Nanobody substitutions against a bacterial RidA family protein

The nanobody covers a mostly helical surface of a bacterial RidA family protein, where charged side chains lie among a few hydrophobic ones next to a short loop.

Target sequence: MSQAVRIGRQVYLSGQVALDERGEKVGPGDAEAQVRQIFRNIERLLEQAGAGLEDVALLTCYLTDAAHFPAYSAVKKEIFPGEAPAGTTVIVAGLLDPHFLLEVEVVASLD

Starting nanobody sequence: QVQLQESGGGLVQAGGSLRLSCAASGSTSIIKESGWYRQAPGKQRELLASIDMFLRTNYADSVKDRFTISRDNAKNTVYLQINSLKPEDTAVYYCNSITKRARQPEEDYWGQGTQVTVSS

Predicted complex (target, then binder):
């Protein structure tokens, strides 16, 4: 499964979770650490596709618990200090591995 | 445009500490990385520490045990804690930020500098 797909000037990322560059799980029980790792993964994948965080159009965030939203919101505000991308945030019954407190899906546009 | 304003410099005795601040204003651009540099008279400006938007840090070997960079994104402010100061740390200290906007080149911004003077 591809982590990133570019179609013309649009980039689609697979949902990102708190795995580092070595594939190791990050931040057990720590929503803030997980969000920061997720955005680091997003930035890396976007750069590989010729884009950057400045090109993000849509963020879809899947939380395992509403209690994790403040961490997601705070880190997102740090990364996007101006106008934030469009966004959807939902609470889900769970992610495939219970270690992960959230998952984030991205669409970016170079237009 | 981003404007950077340093503060927190001054005169301090050897062994002392200072906390330098760099407040950013004026832009909605993504700040990809911020750094602290210094320049003593007759020397080249040198990078001391940097911090990116994911809080990854990098330090020059000469200062890695004594200096700590941090950032408060709610205040758009980057800090440099400088401990165990020596007379050779005397210099003008500058902050720098690298910003990015969609479909535009990266831009470098520099503060005016703040003097740190370490006496014995």
């Amino acid at each position: 499964m591809s982590q990133a797909v570019r179609i013309g000037r649009q980039v689609y990322l697979s949902g990102q979770v708190a795995l580092d560059e070595r594939g190791e799980k990050v931040g057990p029980g720590d929503a803030e650490a997980q969000v920061r790792q997720i955005f680091r993964n997003i930035e890396r994948l976007l750069e590989q596709a010729g884009a950057g965080l400045e090109d993000v159009a849509l963020l879809t965030c899947y939380l395992t618990d509403a209690a994790h939203f403040p961490a997601y919101s705070a880190v997102k505000k740090e990364i996007f200090p101006g106008e934030a991308p469009a966004g959807t945030t939902v609470i889900v019954a769970g992610l495939l591995d219970p270690h992960f407190l959230l998952e984030v899906e991205v669409v970016a546009s170079l237009d | 445009q981003v404007q950077l304003q340093e503060s927190g410099g001054g005169l301090v005795q050897a062994g002392g500490s200072l906390r330098l601040s760099c407040a950013a204003s004026g832009s909605t651009s993504i700040i990809k990385e911020s750094g602290w540099y210094r320049q003593a008279p007759g020397k080249q400006r040198e990078l001391l520490a940097s911090i990116d938007m994911f809080l990854r840090t990098n330090y020059a070997d000469s200062v890695k045990d004594r200096f700590t960079i941090s950032r408060d994104n709610a205040k758009n402010t980057v800090y440099l804690q400088i401990n165990s100061l020596k007379p050779e740390d005397t210099a003008v200290y500058y902050c720098n930020s690298i910003t990015k906007r969609a479909r535009q080149p990266e831009e470098d911004y520099w503060g005016q500098g703040t003097q740190v003077t370490v006496s014995s």

All structures and effects on binding described here are computed predictions, not measurements. Residues are numbered sequentially along each chain, not by an antibody scheme. Each trial is made on the best design so far, called the reference, and compared with it.

Trial 1. L55→E replaces a CDR2 leucine that rests against target R36. The variant scores above the starting design and becomes the reference. E55 has no lasting target contact, but binder R56 gains a salt bridge to target E43 while binder K32 loses one to target E47. The benefit may therefore be indirect.

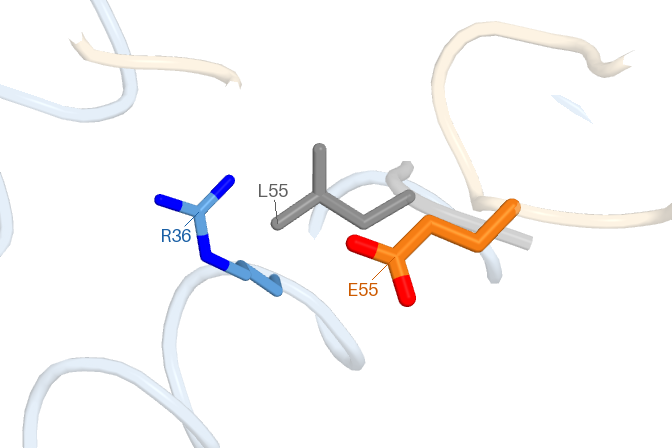
L55→E near target R36, with the old side chain gray, the new one orange and target residues blue. Here and below, any dashes link polar atoms that lie close in one sampled model; the text follows the consensus of the predictions, so the two can differ.

Trial 2. I30→F enlarges a CDR1 residue that touches target L53, E54 and F80. Predicted affinity falls, and the reference stands. The pose shifts, leaving F30 against target E54 alone. Binder D52 and E55 gain salt bridges to target R40 and R36, respectively, while binder R56 and K100 lose theirs to target E43 and E54. The losses apparently outweigh the gains.

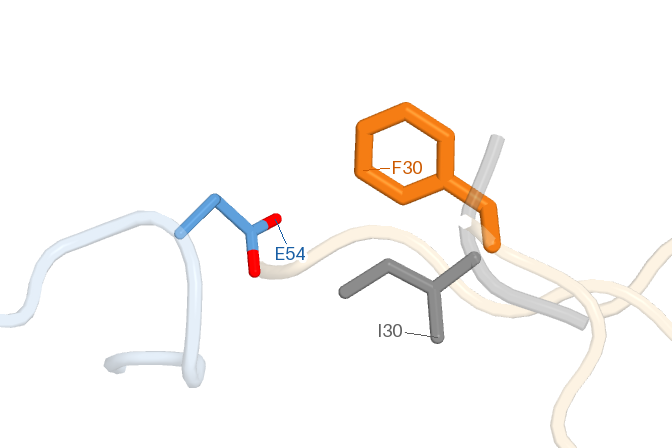
I30→F beside target E54, with the old binder laid onto the new pose.

Trial 3. K100→N changes a CDR3 lysine that lies against target E54 and forms a salt bridge with it. Predicted binding is greatly reduced, so K100 stays. The variant cannot be placed reliably on the target. The reference's pose may depend on a charge pair that the shorter, neutral asparagine cannot supply.

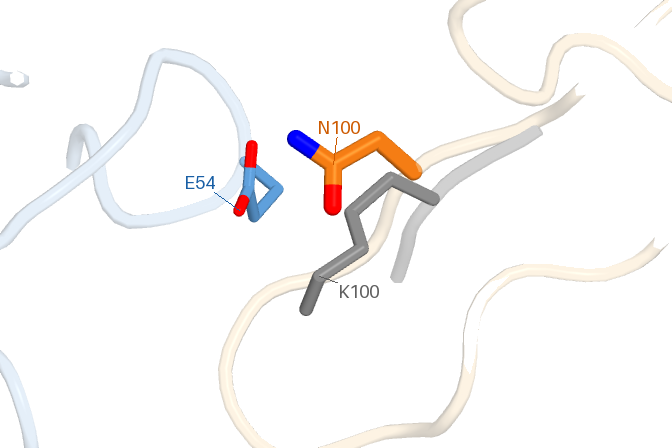
K100→N near target E54, with the variant laid onto the earlier design's pose.

Trial 4. I30→F/R56→F/T99→S alters all three CDRs. Binder I30 touches target L53, E54 and F80; binder R56 pairs with target E43 but lies against the like-charged R40; binder T99 has no steady contact. The variant is a better predicted binder, and all three substitutions carry forward. In a shifted pose, F56 meets target R36, Q37 and R40, F30 touches target E54, and S99 still has no steady partner. Binder D52 gains a salt bridge to target R40, and binder E55 settles against target R36, close to the like-charged E78. Binder K100 and A102 lose their packing against target E54, and the lysine's salt bridge goes too. Since I30→F alone scores lower, replacing repulsion at position 56 with aromatic packing is a plausible cause, though no variant isolates it.

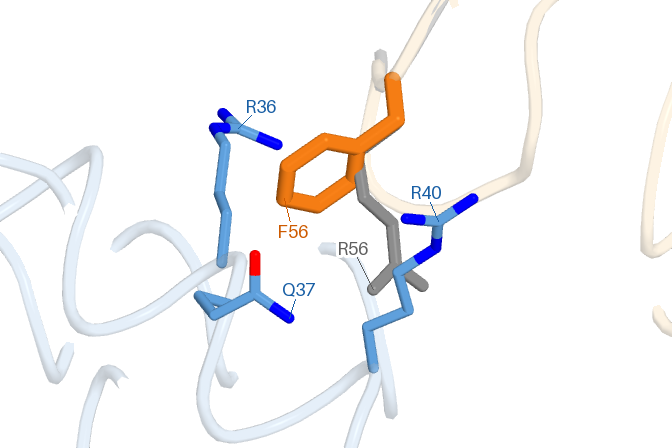
R56→F among target R36, Q37 and R40, with the old binder laid onto the new pose.

Trial 5. R103→Y replaces a CDR3 arginine that hydrogen-bonds to the backbone of target G50 and forms a salt bridge with target D55. The variant scores far below the reference and is dropped. No dependable pose emerges. Tyrosine lacks the positive charge, so CDR3 probably loses an anchor.

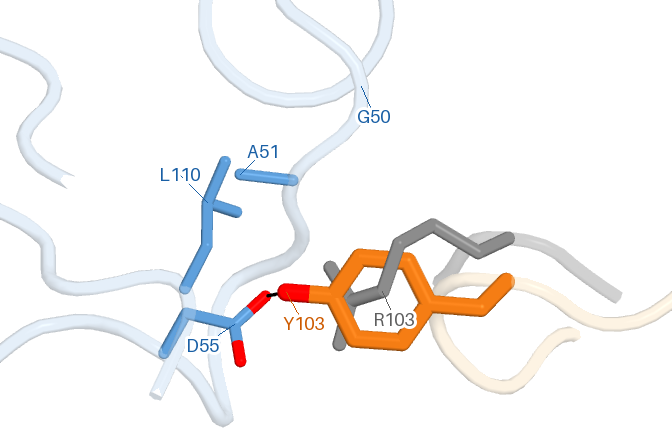
R103→Y with target G50, A51, D55 and L110.

Trial 6. R101→T shortens a CDR3 residue that only grazes target E54. Predicted affinity falls sharply, and R101 is kept. T101 makes the same marginal contact, but binder F30 leaves target E54 and binder R103 loses its hydrogen bond to target G50. A new salt bridge from binder K32 to target E43 does not compensate. R101 may act by holding neighbouring binder residues in position.

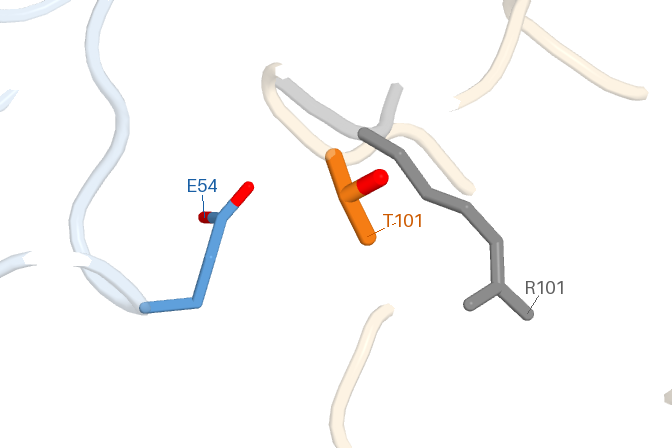
R101→T beside target E54.

Trial 7. F56→D puts an acid in place of the CDR2 ring lying across target R36, Q37 and R40. This is a much poorer predicted binder, and F56 remains. D56 forms a salt bridge with target R40, but binder M53 loses contact with target I79 and binder F54 with target L53. One charge pair seems a poor exchange for broad packing, even on a basic patch.

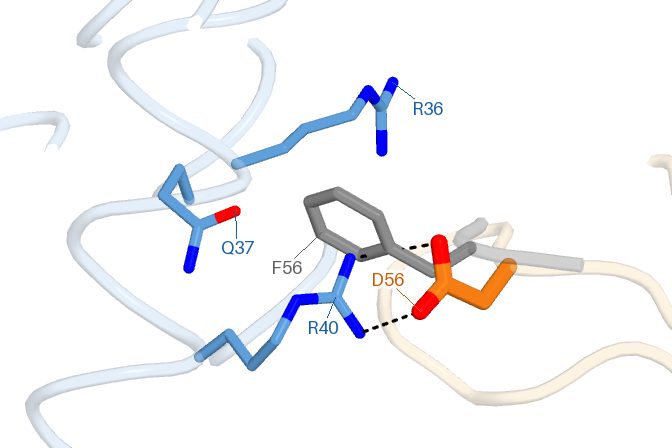
F56→D with target R36, Q37 and R40.

Trial 8. F30→I/K32→R/E55→D spans CDR1 and CDR2. Binder F30 touches target E54, binder K32 brushes target L53, and binder E55 rests on target R36 near E78. Predicted binding is strongly reduced, and none is kept. I30 has no steady contact, yet salt bridges appear from binder R32, D55, R71 and K100 to target E54, R36, E78 and E47, respectively. The contacts do not readily explain so large a fall.

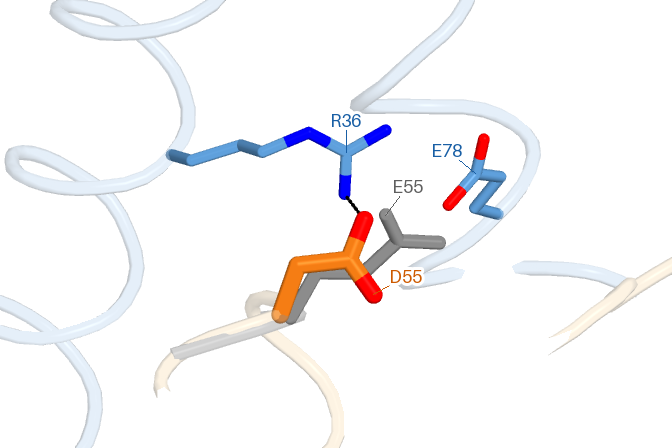
E55→D with target R36 and E78.

Trial 9. F54→W/E55→R/K100→G includes the CDR2 phenylalanine seated among target F39, R40, E43, L53 and I79. Binder E55 lies by target R36 and E78, and binder K100 now barely reaches target E47. The combination scores far below the reference and is discarded. Its placement is uncertain. Tryptophan may be too bulky, or glycine may loosen CDR3, but the effects cannot be separated.

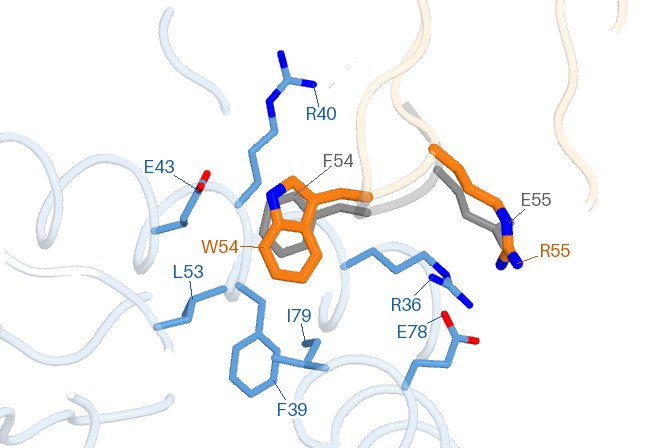
F54→W/E55→R with target R36, F39, R40, E43, L53, E78 and I79.

Trial 10. R101→N puts a neutral amide at the CDR3 position that skims target E54. Predicted affinity falls steeply, leaving the reference in place. N101 keeps the faint contact, but binder R103 loses its hydrogen bond to target G50, as it does with threonine at 101. The shared loss suggests that R101 supports the loop's shape.

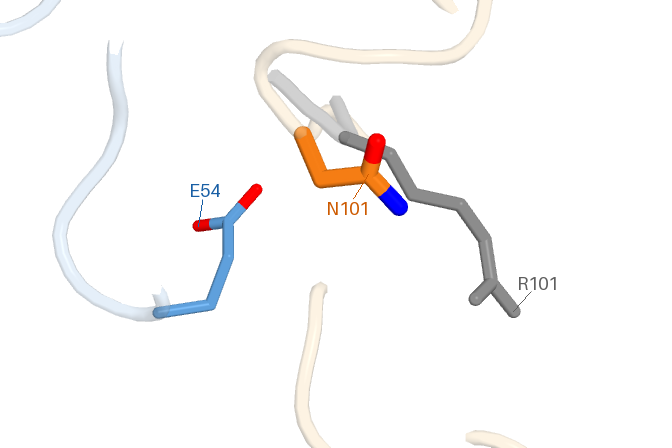
R101→N beside target E54.

Trial 11. E55→R reverses the charge of the CDR2 residue that rests on target R36 near the acidic E78. Predicted binding is improved, and this variant becomes the reference. R55 still lies against target R36, despite their shared charge, and forms a salt bridge with target E78. Turning that acid from a repelling neighbour into a partner probably outweighs the cost of adjacent arginines. The fall in trial 9 thus appears to involve the other substitutions there.

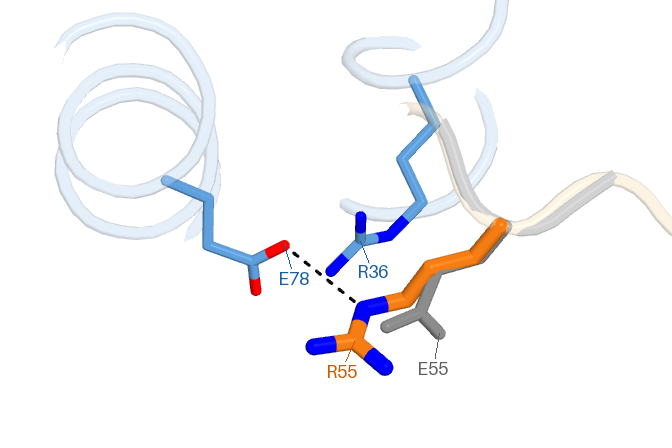
E55→R with target R36 and E78.

Trial 12. F30→W/M53→A/F56→L changes three packing residues. Binder F30 touches target E54, binder M53 covers target L53 and I79, and binder F56 spans target R36, Q37 and R40. The result is a far poorer predicted binder and is set aside. No reliable pose is found. Shrinking two CDR2 side chains may remove too much hydrophobic surface, although the larger CDR1 ring could also contribute.

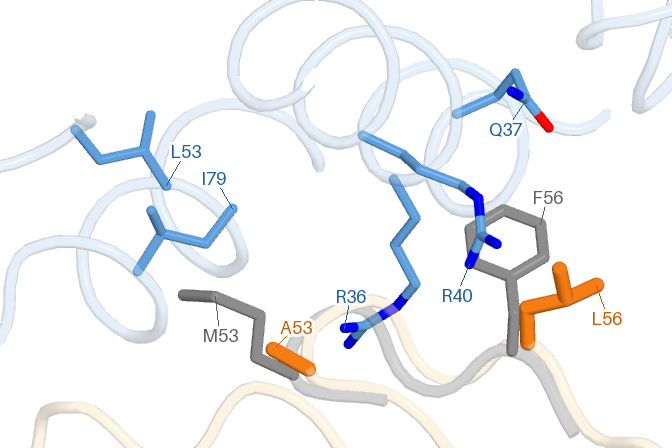
M53→A/F56→L with target R36, Q37, R40, L53 and I79.

Trial 13. F54→Y/F56→Y/R101→A adds hydroxyls to both CDR2 rings that contact target R40 and trims the arginine grazing target E54. The variant scores far below the reference, which stands. Y54 hydrogen-bonds to target E43 but loses target L53, while Y56 hydrogen-bonds to target Q37 and packs only against target R40. A101 still grazes target E54, and binder K32 gains a salt bridge to target E43. The polar bonds may not repay the lost packing, but trials 6 and 10 suggest that removing R101 could suffice.

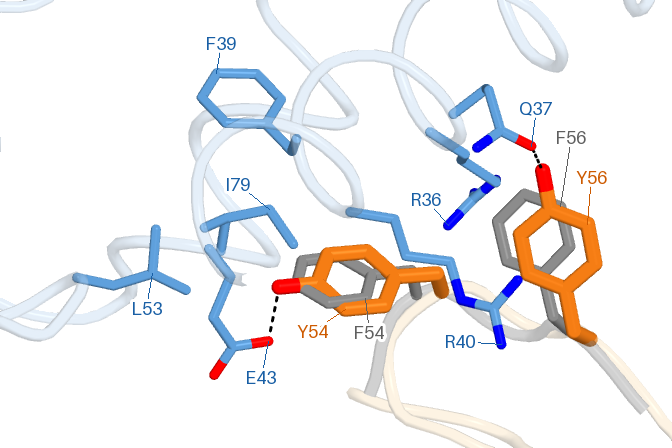
F54→Y/F56→Y with target R36, Q37, F39, R40, E43, L53 and I79.

Trial 14. R55→K/F56→W/R101→A replaces the arginine paired with target E78, the ring over target R36, Q37 and R40, and the arginine near target E54. Predicted binding is much reduced, and nothing carries forward. K55 and A101 preserve the earlier contacts, and W56 additionally reaches target V26. These contacts do not explain the result; the loss of R101 is a suspect, but is not isolated.

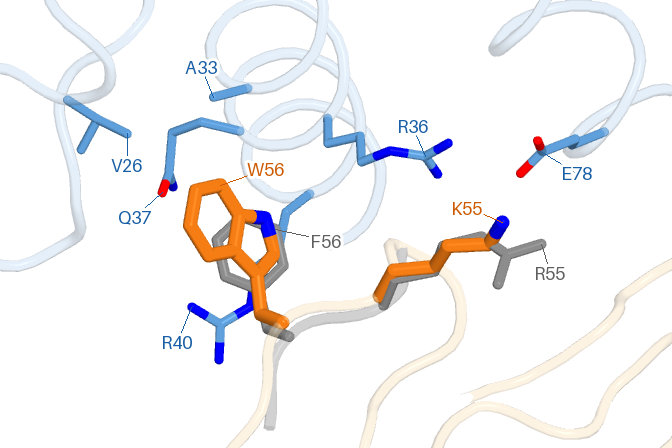
R55→K/F56→W with target V26, A33, R36, Q37, R40 and E78.

Trial 15. F56→P exchanges the ring on target R36, Q37 and R40 for proline. Predicted affinity falls a long way, so F56 is retained. The variant has no well-defined pose. Proline removes the aromatic face and restricts the backbone, which may distort CDR2.

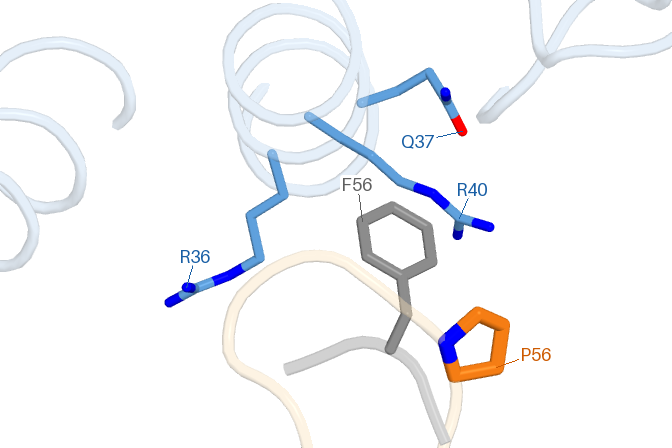
F56→P with target R36, Q37 and R40.

Trial 16. F54→V puts a small, branched side chain at the CDR2 position contacting target F39, R40, E43, L53 and I79. The variant scores far below the reference and is not kept. It cannot be positioned with confidence. Valine is probably too short to span the patch that phenylalanine covers.

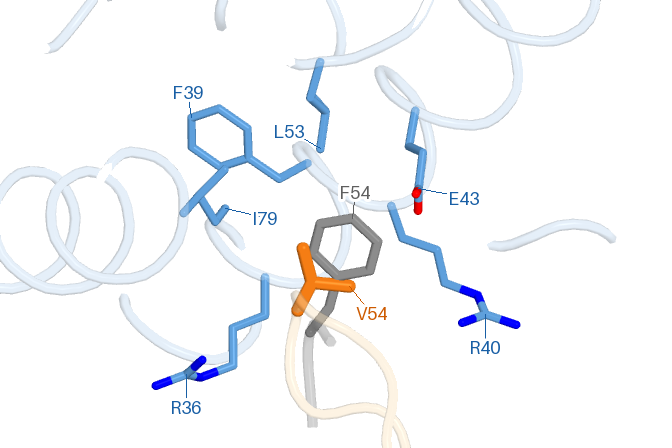
F54→V with target R36, F39, R40, E43, L53 and I79.

The best design overall comes from trial 11 and carries I30→F/L55→R/R56→F/T99→S relative to the start. It is a far better predicted binder than the starting nanobody, and its interface is modelled with confidence.

Final sequence: QVQLQESGGGLVQAGGSLRLSCAASGSTSFIKESGWYRQAPGKQRELLASIDMFRFTNYADSVKDRFTISRDNAKNTVYLQINSLKPEDTAVYYCNSISKRARQPEEDYWGQGTQVTVSS

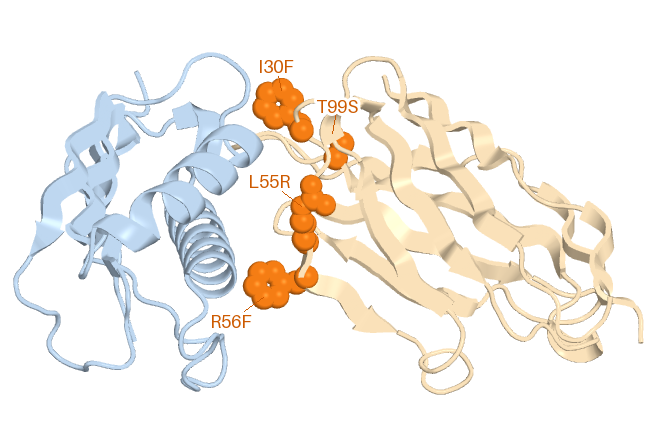
The final complex, with the target pale blue, the binder pale orange and side chains that differ from the start as orange spheres.

The predictions favor a hydrophobic CDR2 centre with well-placed charges around it. Binder M53 and F54 cover target L53 and I79, with the ring also reaching target F39, R40 and E43. Binder F56 lies across target R36, Q37 and R40, where the long arginine side chains offer packing surface as well as charge. Phenylalanine is the favored residue at both 54 and 56, although tyrosine and tryptophan appear only alongside other substitutions. Around this centre, binder D52 pairs with target R40, and binder R55 and framework N73 engage target E78.

At the acidic edge, binder F30 and A102 meet target E54, though F30 scores well only in combination. The predictions favor arginine at binder position 103, for target G50 and D55, and at 101 despite its minimal direct contact. They argue against removing either arginine, shrinking binder F54, placing aspartate or proline at 56, or giving up packing for additional salt bridges.